Minibinder design against UPF0311 protein AQPW35_19540

Target, from Pseudomonadota (possibly one domain of the protein): MTDLPDPSIPGLQHAFDIHAEVNAPLTSGPGTNGERKHIVITGGWLRGPLLNGRILPGGSDWLWQRPDGTAEINAHYTVQLDDGTPVYLRNLGLRHAEPAVLARLLAREPVHPSEYYFRTAPVFDAPDGPHAWLRNRCFVGSARPGPGHVRIAVYLVT

Starting binder, 66 residues: SEEMELIAEIAARQIERKGLEALREVLRTFKYALGLSDDEYAELTRRAKEILRRHAGDGGANLKFN

Structure prediction before any mutation:
């Protein structure tokens, strides 16, 4: 009798950090089932052992704030790698905090990243060539908002 | 509740930083992001106004809010 192996246990390898420069959110105010926020991404950079480049202007996060304390992140932008290659990035994720922590985040008061959940799963559309491997891997991001920016530590799921 | 009072304190601090004219904006943002019922929103509003009056000292009991 031959048993099939269990799925392999995945690991995480730090791949690069993202520093995304952002404008203040444009919001329509509360609606029936949530609040849409539009957050223009104006620039920034990627730096790390697996990928290096800059963020081109013209991207945005179409964030959806649910009434349960969860924000759905839906960010789209292009990065230009140090070799000049443009790579499209779609970064979907969730930010969730308990009510009092969320209130402090909304009030722009200091909140340690361990007090909330802010995780993403970025997806890349890279052209053929040396960056094509980006299309064949899963990544996770761990994000922290800051003044005028969001910092994301991106990990390759191994 | 104790959690509601904490949230009201946070809201009041933000209103103080932004100015009293921002009271409605701040409290509505909290209502929606936290999923507060109309009754909870009224209670948050009541608590935040009381905190603001208390922080204003002698004249605070007569503060009017738009």
């Amino acid at each position: 009798m031959t048993d099939l192996p269990d799925p392999s246990i995945p690991g995480l390898q730090h791949a690069f950090d993202i520093h995304a420069e952002v404008n203040a959110p444009l919001t329509s105010g509360p609606g029936t089932n949530g609040e849409r926020k539009h957050i223009v991404i104006t620039g920034g950079w990627l730096r790390g052992p697996l990928l290096n480049g800059r963020i081109l202007p013209g991207g945005s996060d179409w964030l959806w704030q649910r009434p349960d304390g969860t924000a759905e992140i839906n960010a789209h932008y292009t990065v230009q790698l140090d070799d000049g290659t443009p790579v499209y990035l779609r970064n979907l994720g969730l930010r969730h905090a308990e009510p009092a922590v969320l209130a402090r985040l909304l009030a722009r008061e200091p909140v340690h990243p361990s007090e909330y959940y802010f995780r993403t799963a970025p997806v890349f559309d890279a052209p053929d060539g040396p960056h094509a491997w980006l299309r064949n891997r899963c990544f996770v991001g761990s994000a922290r908002p800051g003044p005028g920016h969001v910092r994301i530590a991106v990990y390759l799921v191994t | 509740s104790e959690e509601m009072e904490l949230i009201a304190e946070i809201a009041a601090r933000q209103i103080e930083r932004k100015g009293l004219e921002a009271l409605r904006e701040v409290l509505r943002t909290f209502k929606y992001a936290l999923g507060l019922s109309d009754d909870e929103y009224a209670e948050l509003t009541r608590r935040a106004k009381e905190i603001l009056r208390r922080h204003a000292g002698d004249g605070g009991a007569n503060l009017k809010f738009n």

The site includes a target helix from P99 to A107, the adjoining E109, and nearby strand and loop residues such as P30, E35, K37, Q65, P67 and G69. The binder lays its first helix along the target helix, while its second also reaches the strands and loops. All structures and all judgments of stronger, weaker or unchanged binding are computed, not measured. Each step mutates the incumbent, the best design so far.

Step 1 is I10→T, and the prediction places it above the incumbent. In the middle of binder helix 1, threonine rests on target A103 and R104 just as isoleucine does. A smaller, more polar group may suit the edge of an arginine, but the contacts do not explain the gain: binder Q14 and T29 actually lose theirs with target L106. T10 is carried forward.

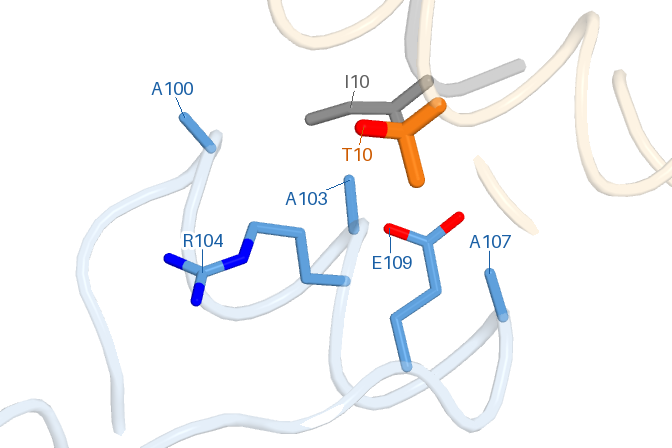
I10→T near target A103 and R104, with the old side chain gray, the new one orange and target residues blue. These views use one predicted model apiece and draw its polar contacts as dashes; a bond that most other predictions lack is treated as absent in the text.

Step 2 tests E5→Q. The computed verdict is a large loss. E5, in binder helix 1, has no steady contact with the target, yet removing its charge leaves no reliable model of the complex. The contacts offer no explanation, and E5 stays.

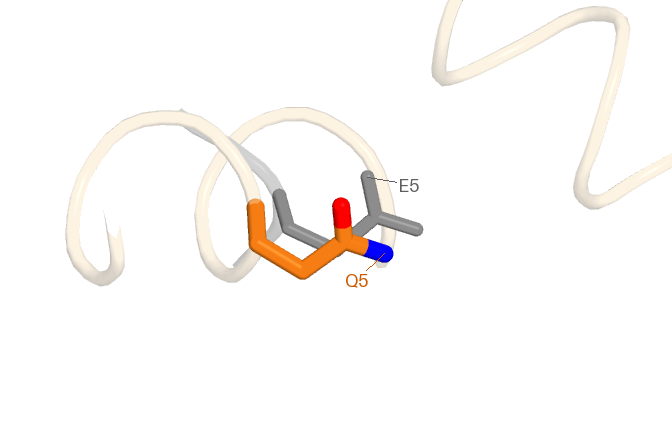
E5→Q, with no target residue close enough to draw.

Step 3 combines E3→F, L6→F, I7→V and L34→F, and predicted binding is far below the incumbent's. The original residues together cover target P99, A100, L102 and A103, and the variant has no dependable placement. Three new rings may crowd this patch of small side chains, though no single mutation can be blamed.

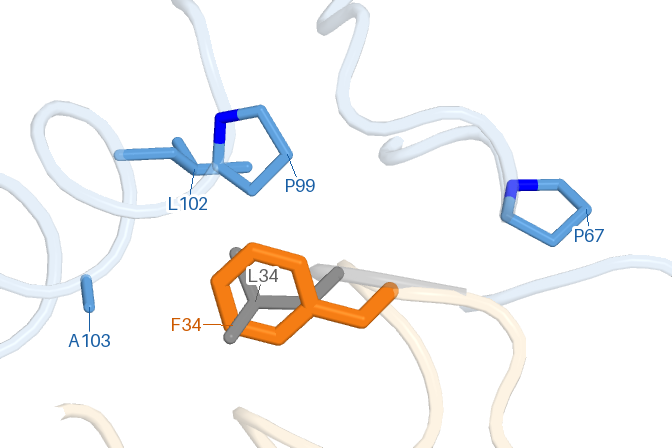
L34→F beside target P67, P99, L102 and A103.

In step 4, L6→A scores far below the incumbent in the prediction. Binder L6 lies against target A100, and with alanine the binder cannot be positioned with confidence. A methyl group may be too short to supply that nonpolar contact.

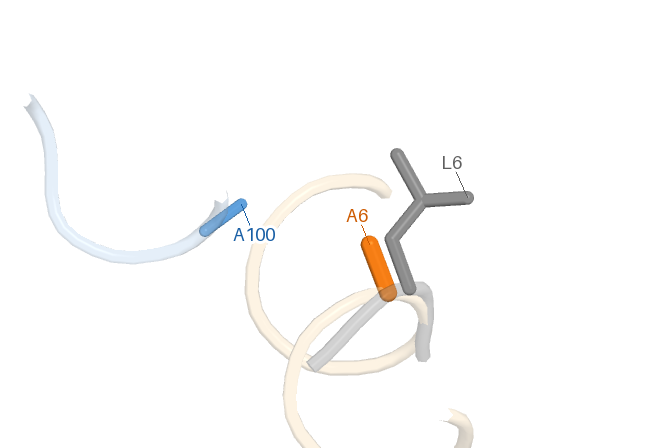
L6→A opposite target A100.

Step 5 tries L6→W. The modelled result is a large loss, again without a trustworthy complex. Since both a smaller and a larger side chain do badly, leucine's size and shape seem to matter, whether for meeting target A100 or for supporting the binder's own helix. L6 stays.

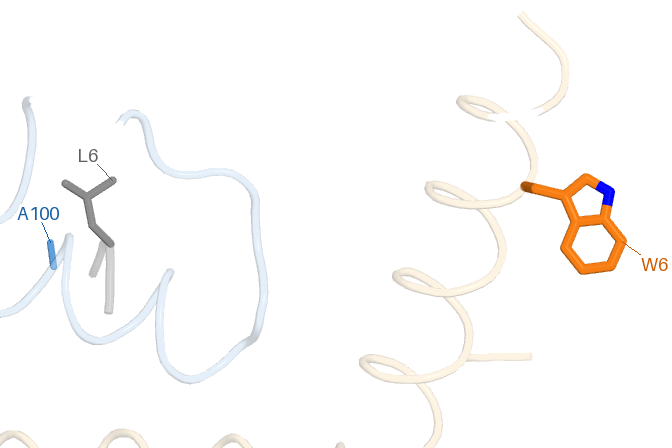
L6→W near target A100, with the variant laid onto the earlier design's pose.

Step 6 makes T10→I, Q14→Y, H55→R and N62→D, and expected binding is comparable to the incumbent's. Position 10 still meets target A103 and R104, the tyrosine takes over glutamine's contact with target A107, and the other two stay off the interface. Opposing effects could be cancelling. The incumbent is kept.

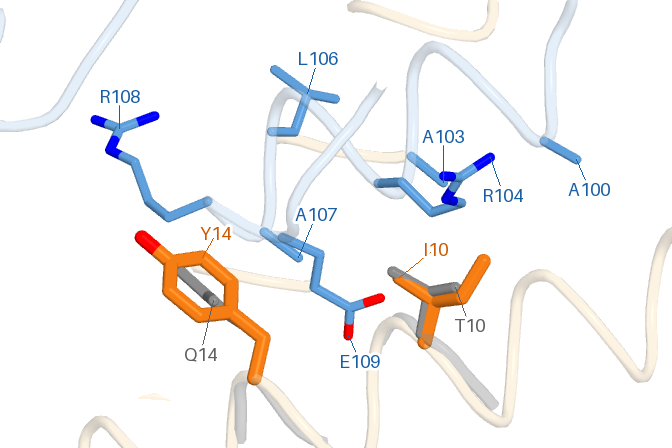
T10→I and Q14→Y along target A103, R104, L106 and A107.

For step 7, the calculation puts K18→E, L20→Y, Y32→S and L63→I above the incumbent. Only position 32, in binder helix 2, touches the target. Its tyrosine leans on target P30, whereas serine hydrogen-bonds to target E35, and binder R28 gains a salt bridge to that same glutamate. Removing the ring may make room for these polar pairings, although the other mutations could contribute. All four are carried forward.

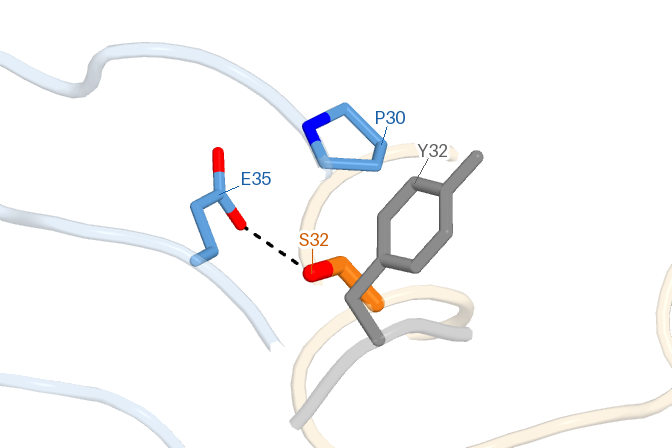
Y32→S beside target P30 and E35.

Step 8 tests A22→Q, T29→D, Y41→L and F65→L. The predicted verdict is a gain. Binder T29 only grazes target L106, while aspartate forms a salt bridge with target K37, at the price of sitting near the like charge of target E35. The backbone of binder A33 also recovers its hydrogen bond with target G69. The other three positions make no steady contact, so the bridge is a plausible but unproven cause. The whole set is adopted.

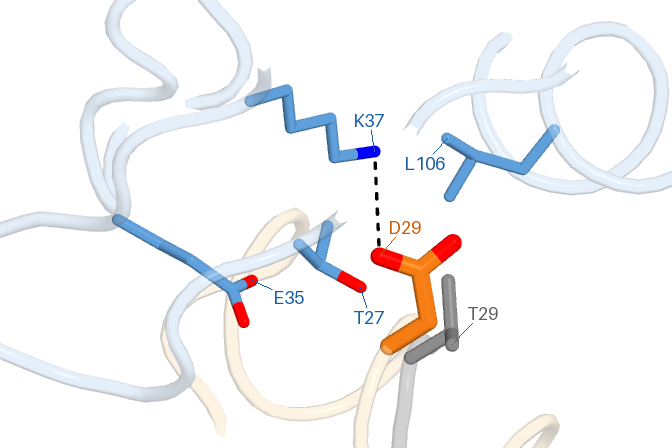
T29→D among target T27, E35, K37 and L106.

Step 9 brings L6→A, Q14→V, F30→H and G59→N, and modelled binding drops sharply. No credible complex emerges. The incumbent's L6 and Q14 meet target A100 and A107, and its F30 covers target A103 and L106, a nonpolar surface that histidine may suit less well. L6→A already fares badly alone, so little can be concluded about the others.

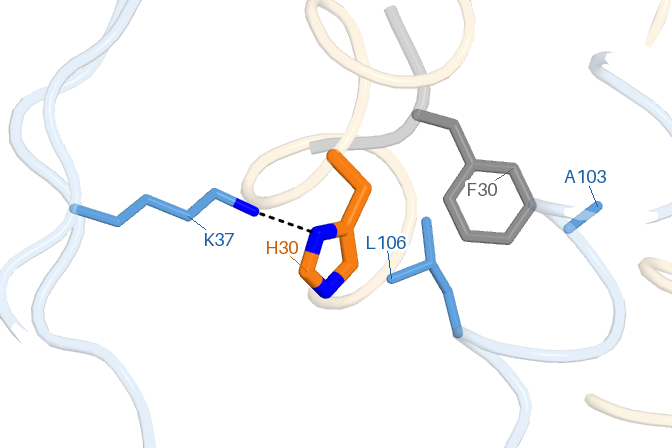
F30→H near target K37, A103 and L106.

In step 10, E3→R with T10→Y is predicted to fall far below the incumbent. Binder E3 rests on target P99 and T10 on target A103 and R104, but the variant has no reliable placement. A tyrosine may be too large to fit between the two helices, and the charge reversal could also be responsible.

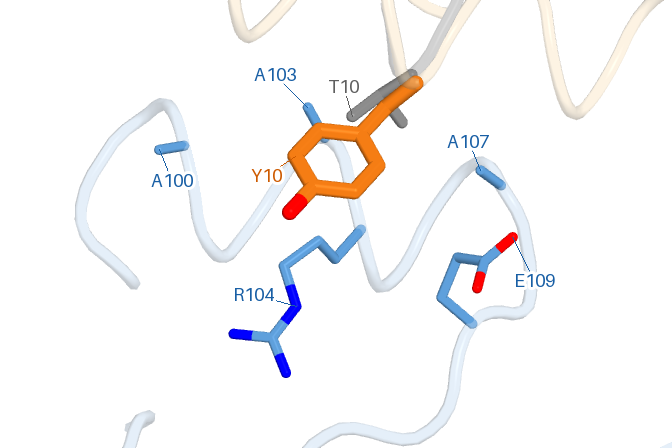
T10→Y facing target A100, A103, R104 and A107.

Step 11 pairs Q14→K with D29→E. The computed result is a gain. Lysine keeps the contact with target A107 and adds both packing and a backbone hydrogen bond at target L106, plausibly because its amine suits the free carbonyls at the end of a helix. Glutamate, one carbon longer than aspartate, holds the bridge to target K37, lies against L106 and no longer sits close to target E35. Binder A33 gives up its contact with L106. The credit cannot be divided, and both mutations are carried forward.

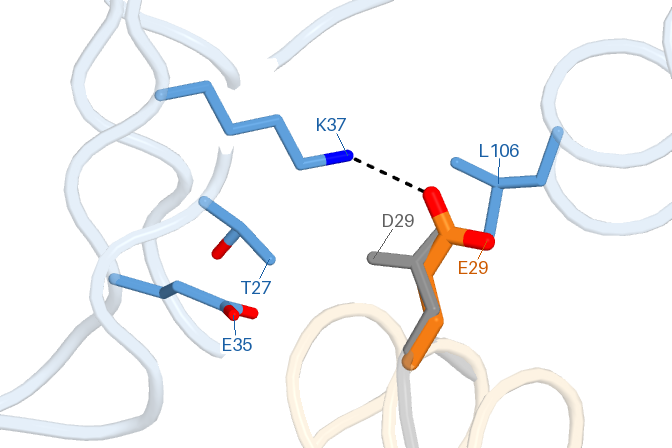
D29→E among target T27, E35, K37 and L106.

Step 12 makes E3→A, E25→V, R28→Y and G35→A, and predicted binding is greatly reduced. A3 leaves target P99, V25 loses a faint contact with target T27, and Y28 keeps neither the arginine's packing on target P30 nor its bridge to target E35. Binder A35 touches target P67 without glycine's backbone hydrogen bond. The polar links of binder K14 and E29 disappear too, suggesting a disturbance across the interface. The set is dropped.

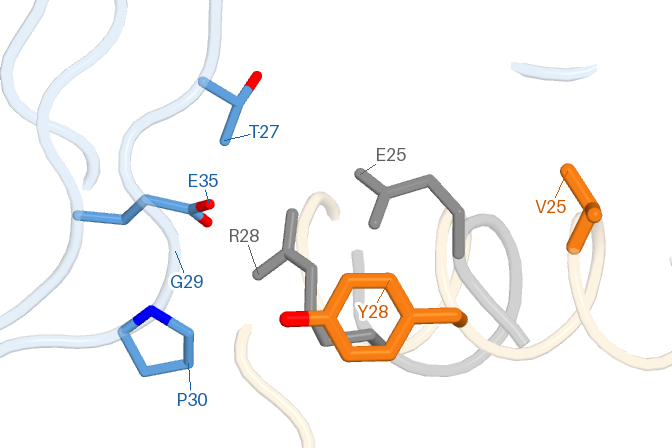
R28→Y and E25→V near target T27, G29, P30 and E35.

For step 13, the model places R17→S with E29→D below the incumbent. Serine appears too short to replace the arginine's hydrogen bond to the backbone of target A107. Aspartate still pairs with target K37, but it leaves target L106 and returns near target E35. Either shortening could account for the loss, and neither is kept.

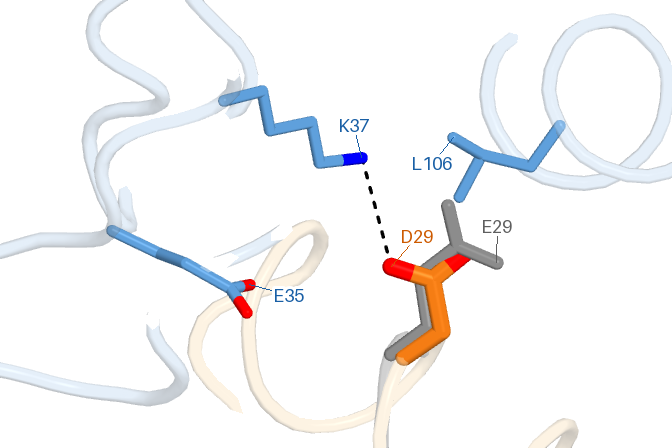
E29→D beside target E35, K37 and L106.

Step 14 tests E3→Q and A33→I. The predicted verdict is a large loss. Glutamine keeps target P99 and adds A100, and isoleucine keeps target Q65 and adds L106. However, the backbone hydrogen bonds from binder 33 to target G69 and from binder G35 to target P67 both vanish. The branched side chain may hold the two backbones apart, though it is not tested alone.

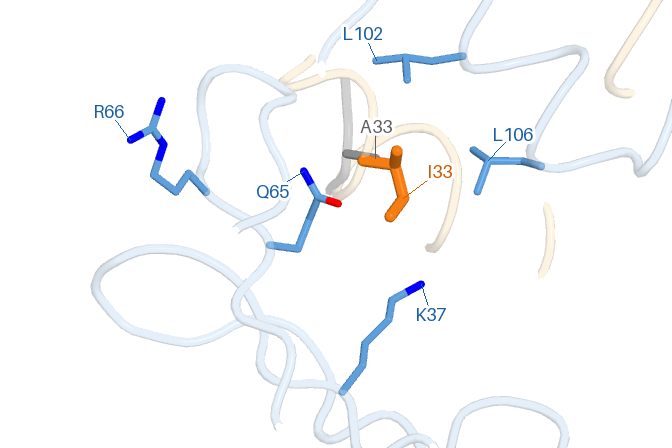
A33→I among target K37, Q65, R66, L102 and L106.

Step 15 joins R28→Y and E29→P, and computed binding is much weaker than the incumbent's. Tyrosine still reaches target P30 and proline just brushes target L106, but the salt bridges to target E35 and K37 are gone, as is the hydrogen bond of binder K14. Proline may also distort binder helix 2.

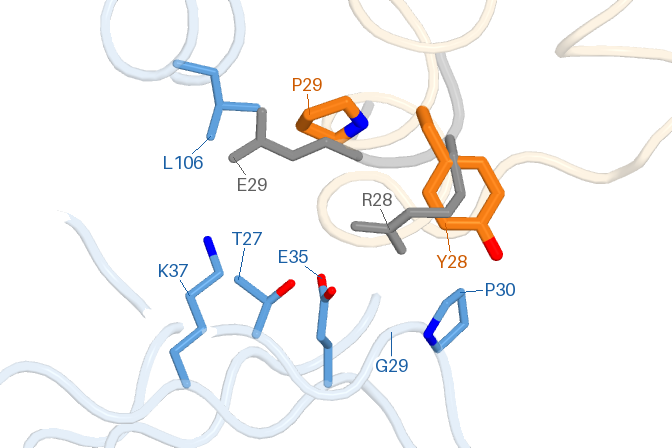
R28→Y and E29→P near target P30, E35, K37 and L106.

In step 16, E29→Y alone is predicted to rank far below the incumbent. The ring lies on target L106 but cannot form the salt bridge to target K37. Binder K14 loses its hydrogen bond to L106, F30 loses its packing there, and R28 leaves target P30. The likely cost is both the missing charge and a bulky group displacing its neighbours. E29 stays.

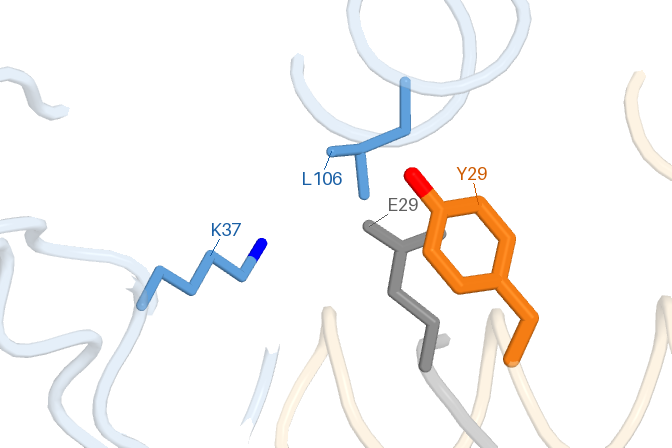
E29→Y beside target K37 and L106.

Step 17 tries E3→A, R17→K, R28→M and E29→D. The modelled verdict is a large loss. A3 no longer reaches target P99, K17 skims target A107 without the hydrogen bond, and M28 skims target P30 with no charge to offer target E35. D29 keeps the bridge to target K37 but lies near E35, now without a compensating arginine. These losses probably add up.

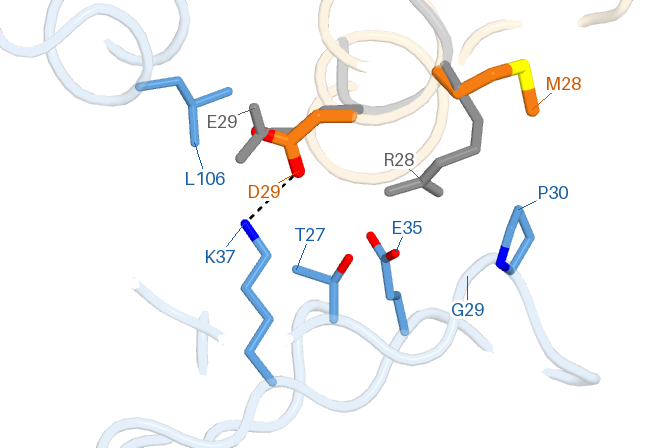
E29→D and R28→M near target P30, E35, K37 and L106.

Step 18 restores two starting residues with E29→T and S32→Y, and expected binding is reduced. Threonine gives up target K37 and L106, while tyrosine trades the hydrogen bond to target E35 for packing on target P30, which binder R28 no longer touches. This supports a role for the polar pair at 29 and 32 without separating the two. The incumbent is kept.

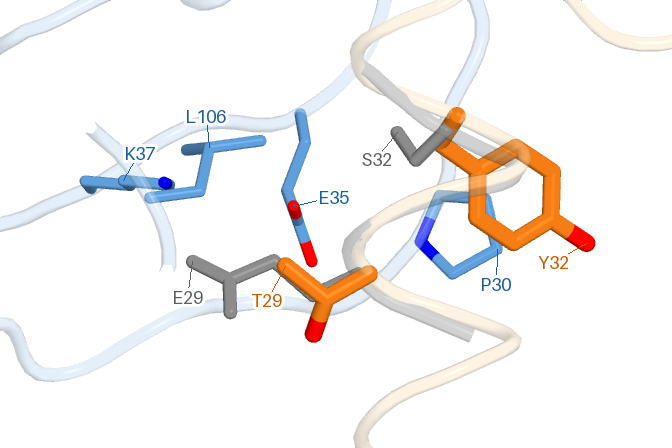
S32→Y and E29→T near target P30, E35, K37 and L106.

The best design overall comes from step 11 and carries I10→T, Q14→K, K18→E, L20→Y, A22→Q, T29→E, Y32→S, Y41→L, L63→I and F65→L. Its modelled interface is confident, and it is predicted to bind far better than the start.

Final binder: SEEMELIAETAARKIEREGYEQLREVLREFKSALGLSDDELAELTRRAKEILRRHAGDGGANIKLN

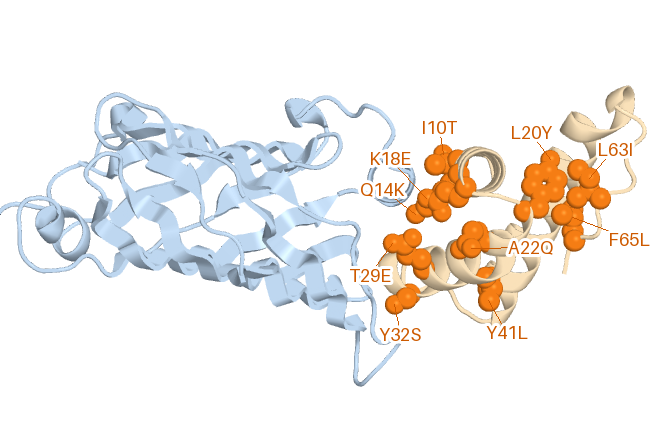
The final complex, with the target pale blue, the binder pale orange and side chains that differ from the start as orange spheres.

Against this target, the predictions favor a close nonpolar fit along the helix from P99 to L106, supplied by binder I7, F30 and L34, with leucine retained at 6 and a compact threonine at 10. At the end of that helix they favor long, positive side chains: binder K14 and R17 bond to the backbone of target L106 and A107, and binder R13 pairs with target E109. On the strands they favor complementary polar groups, with binder R28 and S32 serving target E35 and a glutamate at binder 29 reaching target K37. Small residues at binder 33 and 35 go with backbone hydrogen bonds to target G69 and P67.

The single mutations argue against alanine or tryptophan at binder 6, tyrosine at 29 and, for no evident reason, glutamine at 5. With less certainty, because they are tested only in combination, the predictions also disfavor replacing binder E3 or R17, removing the charge at 28, and adding bulk at 10 or from 32 to 35.